The target is ferredoxin from Synechococcales.

Target sequence: MGGELRERGVYVDEVTCIGCKNCAHVAPNTFTIEQEHGRSRAFSQNGDDEAVIQEAIDTCPVDCIHWVPYDELKQLEEKGSINKSAP

Starting minibinder sequence: SRRRRRLIREAIRLMVRFYRRMREGKLTDENRRLFREMKRRFREAVRNGKLAELIEELRRILQ

All structures and binding outcomes here are computed predictions, not measurements.

## Round 1: Positions 9 and 12

On the binder's first helix, R9 has no steady partner, while I12 rests against target C20, N22 and P61. What does R9->Q + I12->L do?

Result: The variant outperforms the start by a wide margin in silico and becomes the working design. L12 meets the same three residues, and Q9 grazes target C20 and K21. Leucine may fit better because it branches farther from the backbone, but neither edit is tested alone.

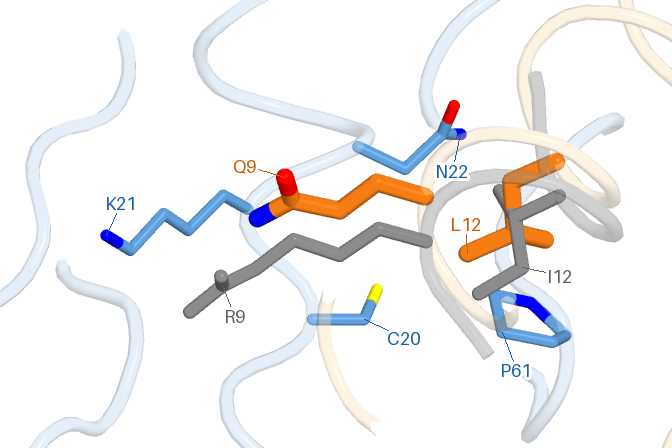
I12->L and R9->Q beside target C20, K21, N22 and P61, with old side chains gray, new ones orange and target residues blue. These views use one predicted model apiece and draw its polar contacts as dashes; some don't hold up in repeat predictions, and the text doesn't count them.

## Round 2: Positions 43 and 54

Binder R43, on helix 2, hydrogen-bonds to the backbone of target P61. Binder L54, on helix 3, makes no lasting contact. How does R43->Q + L54->F compare?

Result: It underperforms the working design in silico and is dropped. Q43 keeps the backbone hydrogen bond and F54 finds no steady partner, so the contacts do not explain the decline.

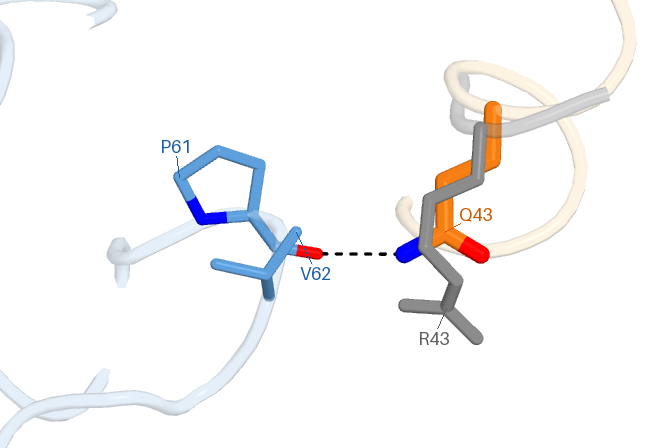
R43->Q near target P61 and V62.

## Round 3: Positions 19 and 43

Binder Y19, on helix 1, lies against target E55, D58 and T59 and hydrogen-bonds to D58. Binder R43 bonds to target P61's backbone. What follows from Y19->R + R43->Q?

Result: In silico, this pair greatly underperforms the working design, which stays. The variant cannot be placed reliably on the target. Arginine complements the acidic neighbours in charge, but may be a poor substitute for a flat ring.

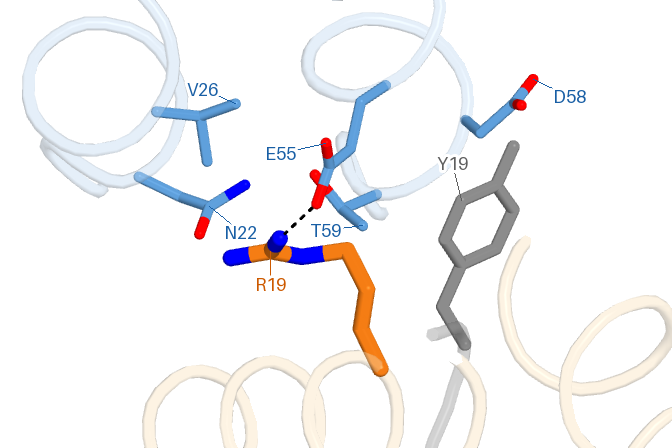
Y19->R among target N22, V26, E55, D58 and T59.

## Round 4: Positions 35 and 43

Along the binder's second helix, F35 leans on target T59 and R43 reaches the backbone of target P61. What happens with F35->R + R43->Y?

Result: The variant underperforms heavily in silico, with no dependable binding arrangement, and is set aside. Arginine may cover threonine's methyl group less well than phenylalanine, and a rigid tyrosine may miss the backbone hydrogen bond.

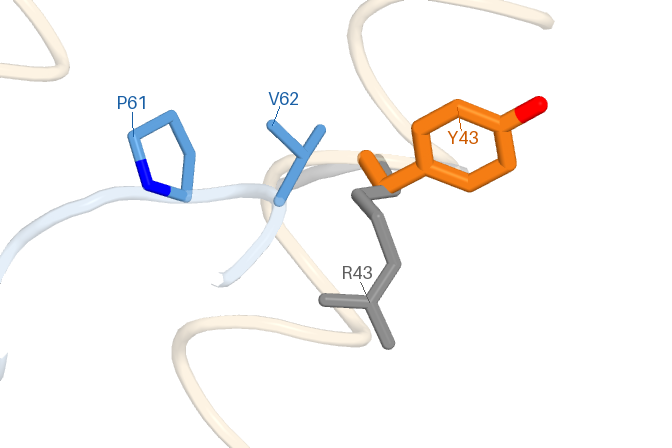
R43->Y near target P61 and V62, overlaid on the earlier pose.

## Round 5: Positions 23 and 32

In the working design, R23 on helix 1 forms a salt bridge with target E55, while binder R32 on helix 2 has no regular contact. Does R23->K + R32->K, which preserves both charges, matter?

Result: It outperforms the working design in silico, and both lysines are carried forward. Neither holds a steady target contact in this model, so the contacts leave the gain unexplained.

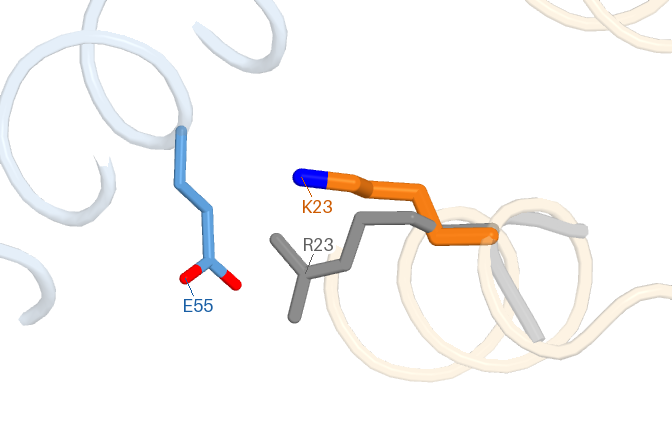
R23->K beside target E55.

## Round 6: Positions 12 and 43

Binder L12 covers target C20, N22 and P61, and binder R43 bonds to that proline's backbone. How does the design respond to L12->A + R43->Q?

Result: It underperforms by a large margin in silico and is not kept. A12 reaches only target C20. Q43 retains the backbone bond and adds a hydrogen bond to target D63, while binder I8 picks up target I18. In this setting, those additions seem too small to repay the lost packing or positive charge.

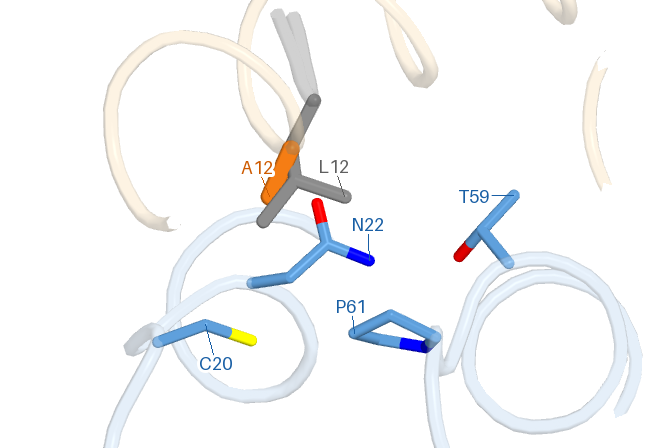
L12->A with target C20, N22, T59 and P61.

## Round 7: Positions 9 and 39

Binder K39, on helix 2, hydrogen-bonds to the backbone of target D58 and C60, lies along P61 and forms a salt bridge with D63. Binder Q9 skims target C20 and K21. What would you expect of Q9->I + K39->L?

Result: The pair sharply underperforms in silico, its placement is uncertain, and the working design stands. Leucine can make neither the hydrogen bonds nor the salt bridge, which makes it the likelier cause.

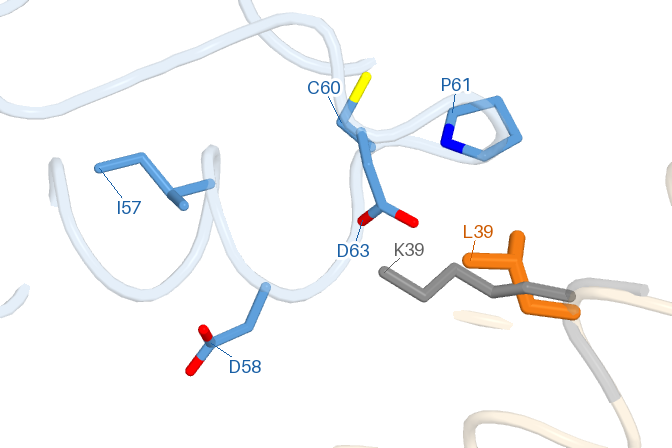
K39->L on the earlier pose, with target I57, D58, C60, P61 and D63.

## Round 8: Positions 20 and 39

Binder R20, on helix 1, rests against target E55 and pairs with its charge. Binder K39 engages target D58, C60, P61 and D63. Where does R20->K + K39->L land?

Result: This variant also greatly underperforms in silico, lacks a convincing pose and is discarded. The edit shared with round 7 adds to the suspicion that lysine's charged tip matters at position 39, though neither round isolates it.

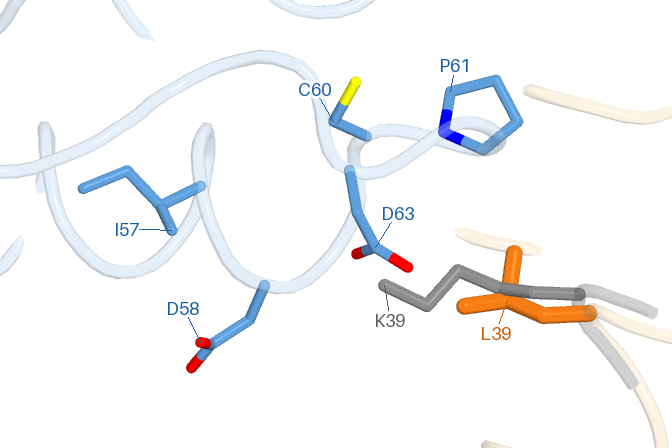
K39->L superimposed on the earlier pose beside target I57, D58, C60, P61 and D63.

## Round 9: Positions 9, 20, 35 and 39

The binder's Q9 brushes target C20 and K21, its R20 pairs with target E55, its F35 covers target T59, and its K39 links target D58, C60, P61 and D63. What comes of Q9->W + R20->K + F35->N + K39->A?

Result: The set underperforms severely in silico and is rejected. No trustworthy complex emerges. Stripping helix 2 of both a ring and a charged hydrogen-bond donor is a plausible cause, but any of the four edits could contribute.

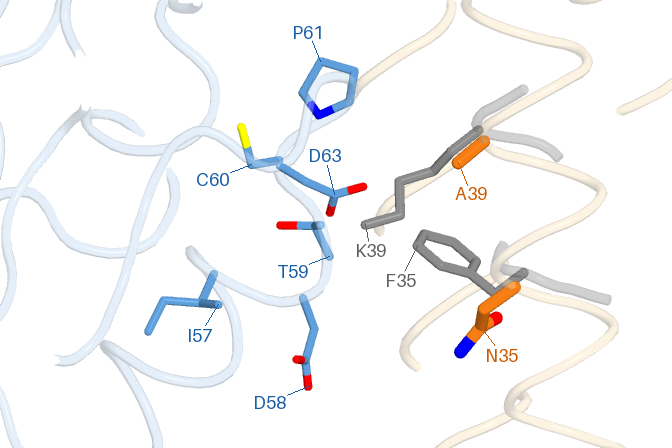
K39->A and F35->N on the earlier pose, near target D58, T59, C60, P61 and D63.

## Round 10: Positions 9, 12, 35 and 39

Between them, binder Q9 and L12 touch target C20, K21, N22 and P61. Binder F35 and K39 span target D58 through P61, plus D63. How does Q9->A + L12->M + F35->S + K39->R fare?

Result: By a wide margin it underperforms in silico, and the working design is unchanged. The pose is unresolved. Keeping position 12 hydrophobic and position 39 positive is not enough here, perhaps because shape matters too, or because serine leaves target T59 uncovered.

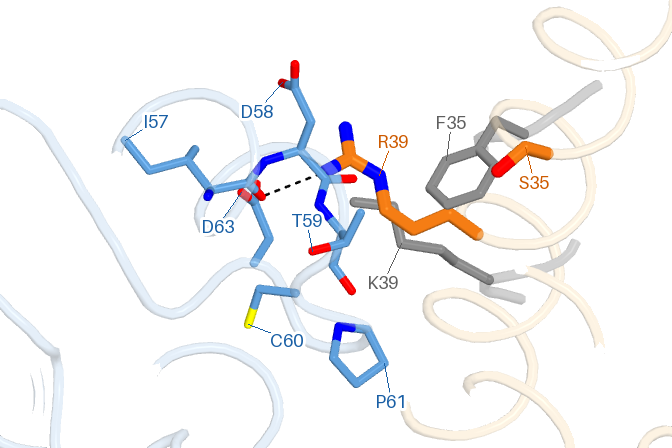
K39->R and F35->S facing target D58, T59, C60, P61 and D63.

## Round 11: Positions 12 and 43

Binder L12 sits against target C20, N22 and P61, and binder R43 donates a hydrogen bond to that proline's backbone. What is the effect of two conservative edits, L12->I + R43->K?

Result: In silico the variant underperforms markedly, so neither is adopted. I12 touches the same residues, K43 trades the backbone bond for contact with target V62, and binder R20 loses its packing against target E55. The missing bond may matter, and the outcome also fits round 1's suggestion that leucine suits this spot better than isoleucine.

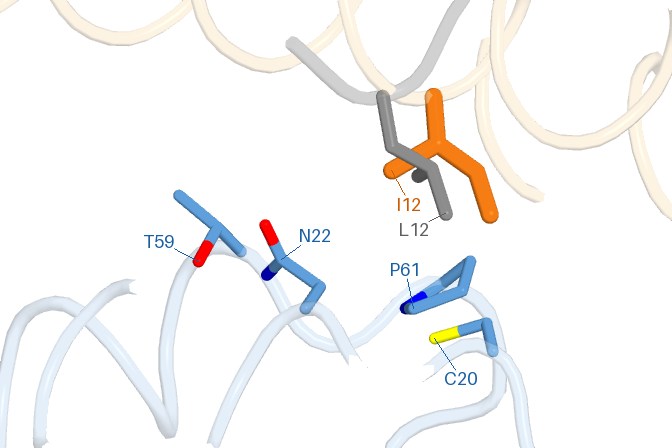
L12->I against target C20, N22, T59 and P61.

## Round 12: Positions 19 and 35

Two binder rings, Y19 and F35, converge on target T59 from different helices, with the tyrosine also contacting target E55 and D58. What does Y19->L + F35->N bring?

Result: The pair strongly underperforms in silico and is left behind, with no well-defined position on the target. The smaller side chains probably cannot enclose the threonine as the rings do.

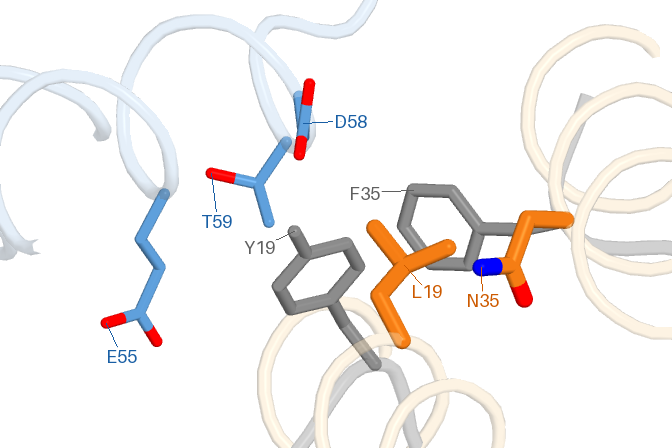
Y19->L and F35->N overlaid on the earlier pose at target E55, D58 and T59.

## Round 13: Positions 19 and 39

Binder Y19 contacts target E55, D58 and T59, while binder K39 contacts target D58, C60, P61 and D63. How do the histidines of Y19->H + K39->H perform?

Result: They greatly underperform the working design in silico, give no reliable pose and are not retained. Histidine is smaller than tyrosine, shorter than lysine and mostly uncharged at neutral pH, so it may fill neither role.

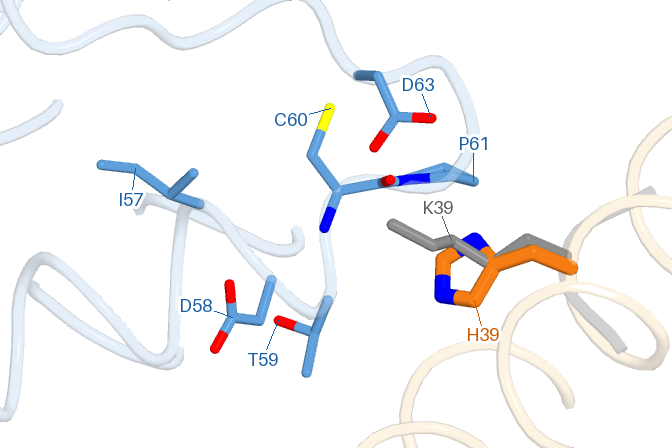
K39->H set on the earlier pose among target D58, T59, C60, P61 and D63.

## Round 14: Positions 19, 35, 42 and 43

On the binder's second helix, F42 presses against target P61 and R43 bonds to its backbone. Binder Y19 and F35 flank target T59. What about Y19->N + F35->Y + F42->Y + R43->K?

Result: This combination underperforms steeply in silico, and the working design holds. With no credible pose, the cause is open. Candidates include the lost ring at 19, the cost of burying two new hydroxyls, and the lysine at 43, which lacks the backbone bond in round 11.

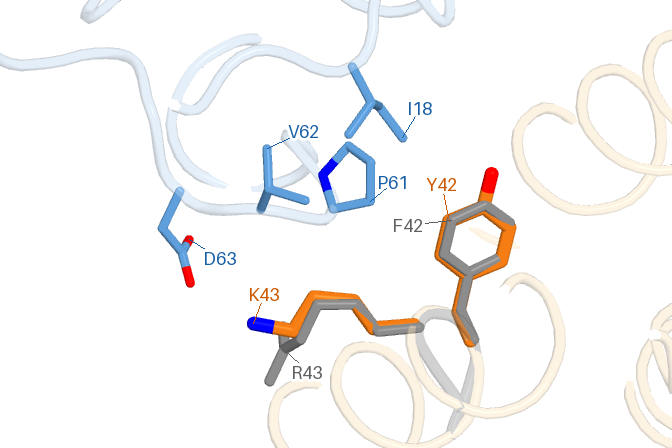
R43->K and F42->Y on the earlier pose, beside target I18, P61, V62 and D63.

## Round 15: Positions 8 and 12

On the binder's first helix, I8 just reaches target C20, and L12 covers target C20, N22 and P61. Which way does I8->T + L12->K move the design?

Result: The variant underperforms by a long way in silico and is dropped. Its docking is uncertain. Both edits add polarity, and the cysteine and proline surface probably offers little to repay pulling those groups out of water.

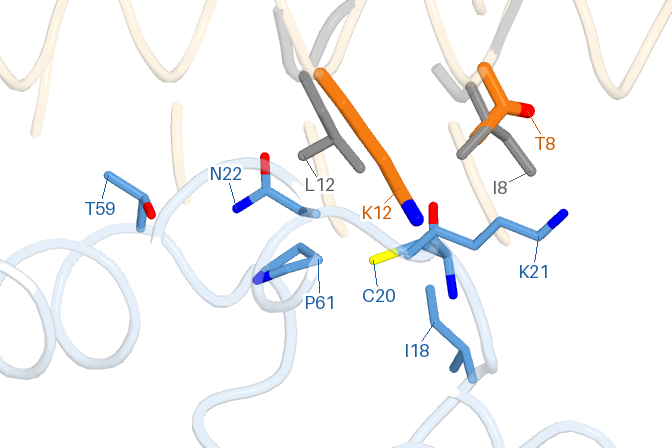
L12->K and I8->T laid over the earlier pose near target I18, C20, N22 and P61.

## Round 16: Positions 9, 12, 16 and 43

Binder V16, on helix 1, touches target V26 and T59. The binder's Q9 grazes target C20 and K21, its L12 covers target C20, N22 and P61, and its R43 bonds to that proline's backbone. What happens with Q9->I + L12->A + V16->Y + R43->Q?

Result: The variant outperforms the working design in silico and replaces it. Y16 spreads across target H25, V26, E55 and T59 and hydrogen-bonds to E55. I9 settles against target C20 and K21, A12 touches only target C20, and Q43 keeps the backbone bond while meeting target V62.

Elsewhere, binder I8 gains packing against target I18 and C20, and binder F42 against target I18. Binder Y19 loses target D58, and binder R20 loses its packing against target E55.

Since L12->A + R43->Q greatly underperforms in round 6, the new tyrosine, the isoleucine or both probably compensate by covering more surface. Their shares cannot be separated.

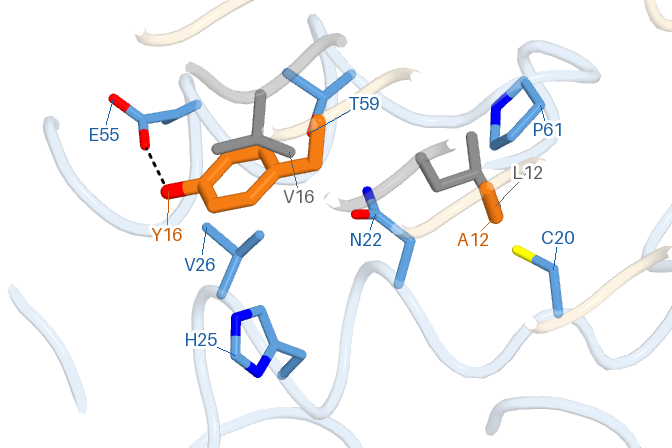
V16->Y and L12->A with target C20, N22, H25, V26, E55, T59 and P61.

## Round 17: Positions 19 and 31

Binder Y19 now rests on target E55 and T59 without a hydrogen bond. Binder N31, on helix 2, has no consistent partner. How does Y19->R + N31->D turn out?

Result: In silico it underperforms heavily, finds no settled pose and is not kept. The tyrosine may be valuable for its packing alone, although adding aspartate near an acidic target could also hurt.

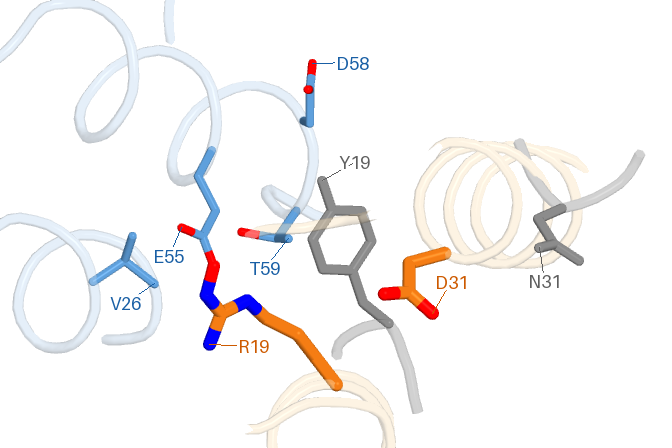
Y19->R and N31->D with target V26, E55, D58 and T59.

## Round 18: Positions 19 and 28

Binder T28 lies in a loop without steady target contact, while binder Y19 meets target E55 and T59. What is your guess for Y19->R + T28->S?

Result: The pair greatly underperforms in silico, again without a reliable placement, and the working design remains. Y19->R has now fared this way with three different companions, which points to the arginine as the likely problem.

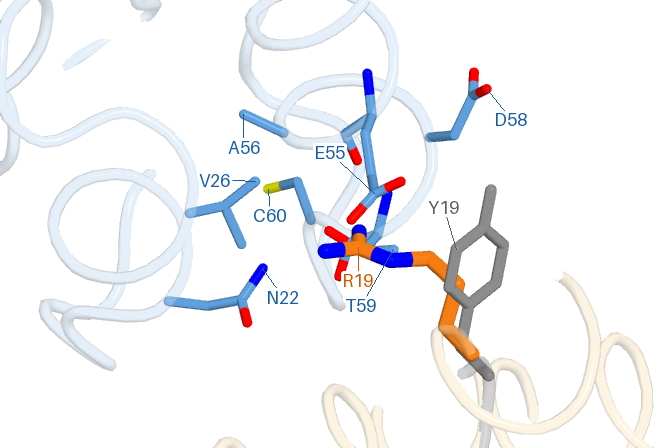
Y19->R on the earlier pose, near target V26, E55, D58 and T59.

## Round 19: Positions 5, 12, 35 and 39

On helix 1, the binder's R5 skims target G19 and G38, and its A12 touches target C20. Binder F35 covers target T59, and binder K39 engages target D58, C60, P61 and D63. What does R5->K + A12->M + F35->L + K39->E do?

Result: It underperforms drastically in silico, yields no clear binding mode and is discarded. The charge reversal is the leading suspect, since glutamate cannot donate hydrogen bonds to backbone carbonyls and should repel target D63.

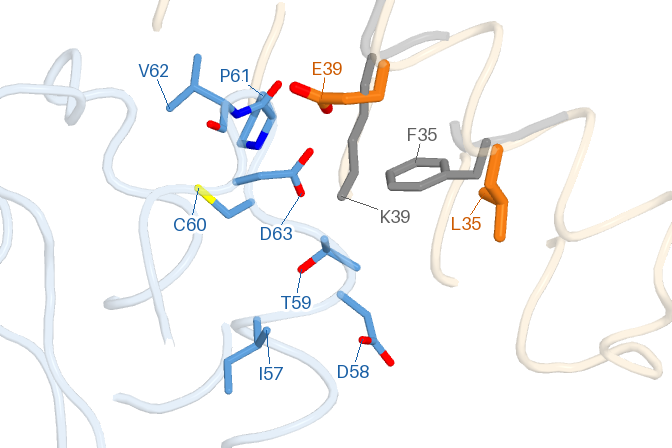
K39->E and F35->L overlaid on the earlier pose at target D58, T59, C60, P61 and D63.

## What does this target want?

The best design overall comes from round 16 and far outperforms the start in silico. It differs from the start by R9->I + I12->A + V16->Y + R23->K + R32->K + R43->Q, and its interface is predicted with confidence.

Final sequence: SRRRRRLIIEAARLMYRFYRRMKEGKLTDENKRLFREMKRRFQEAVRNGKLAELIEELRRILQ

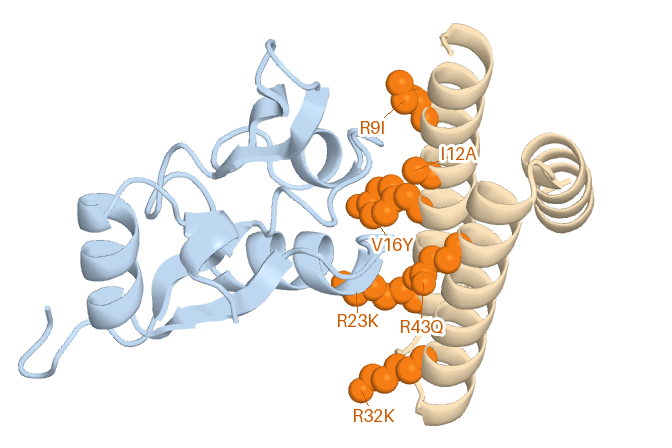
The whole final complex, with the target pale blue, the binder pale orange and side chains that differ from the start as orange spheres.

On the binder's first helix, the predictions favor nonpolar side chains at 8, 9 and 12, facing target I18, C20 and K21. The preferred size at 12 seems to depend on its neighbours, since alanine succeeds only in the design that also has I9 and Y16. Tyrosines at 16 and 19 join binder F35 around target T59. Binder R20 and, in the final model, K23 form salt bridges with target E55.

On the second helix, the predictions favor lysine at 39, which reaches the backbone of target D58 and C60 and the charge of D63. Phenylalanine at 42 covers target I18 and P61, while glutamine or arginine at 43 supplies a hydrogen bond to that proline's backbone.

The predictions argue against replacing binder Y19, F35 or K39, making 8 and 12 polar, or placing lysine at 43, although each warning rests on combined edits. Even beside this target's acidic residues, they favor keeping the aromatic rings over trading them for positive charge.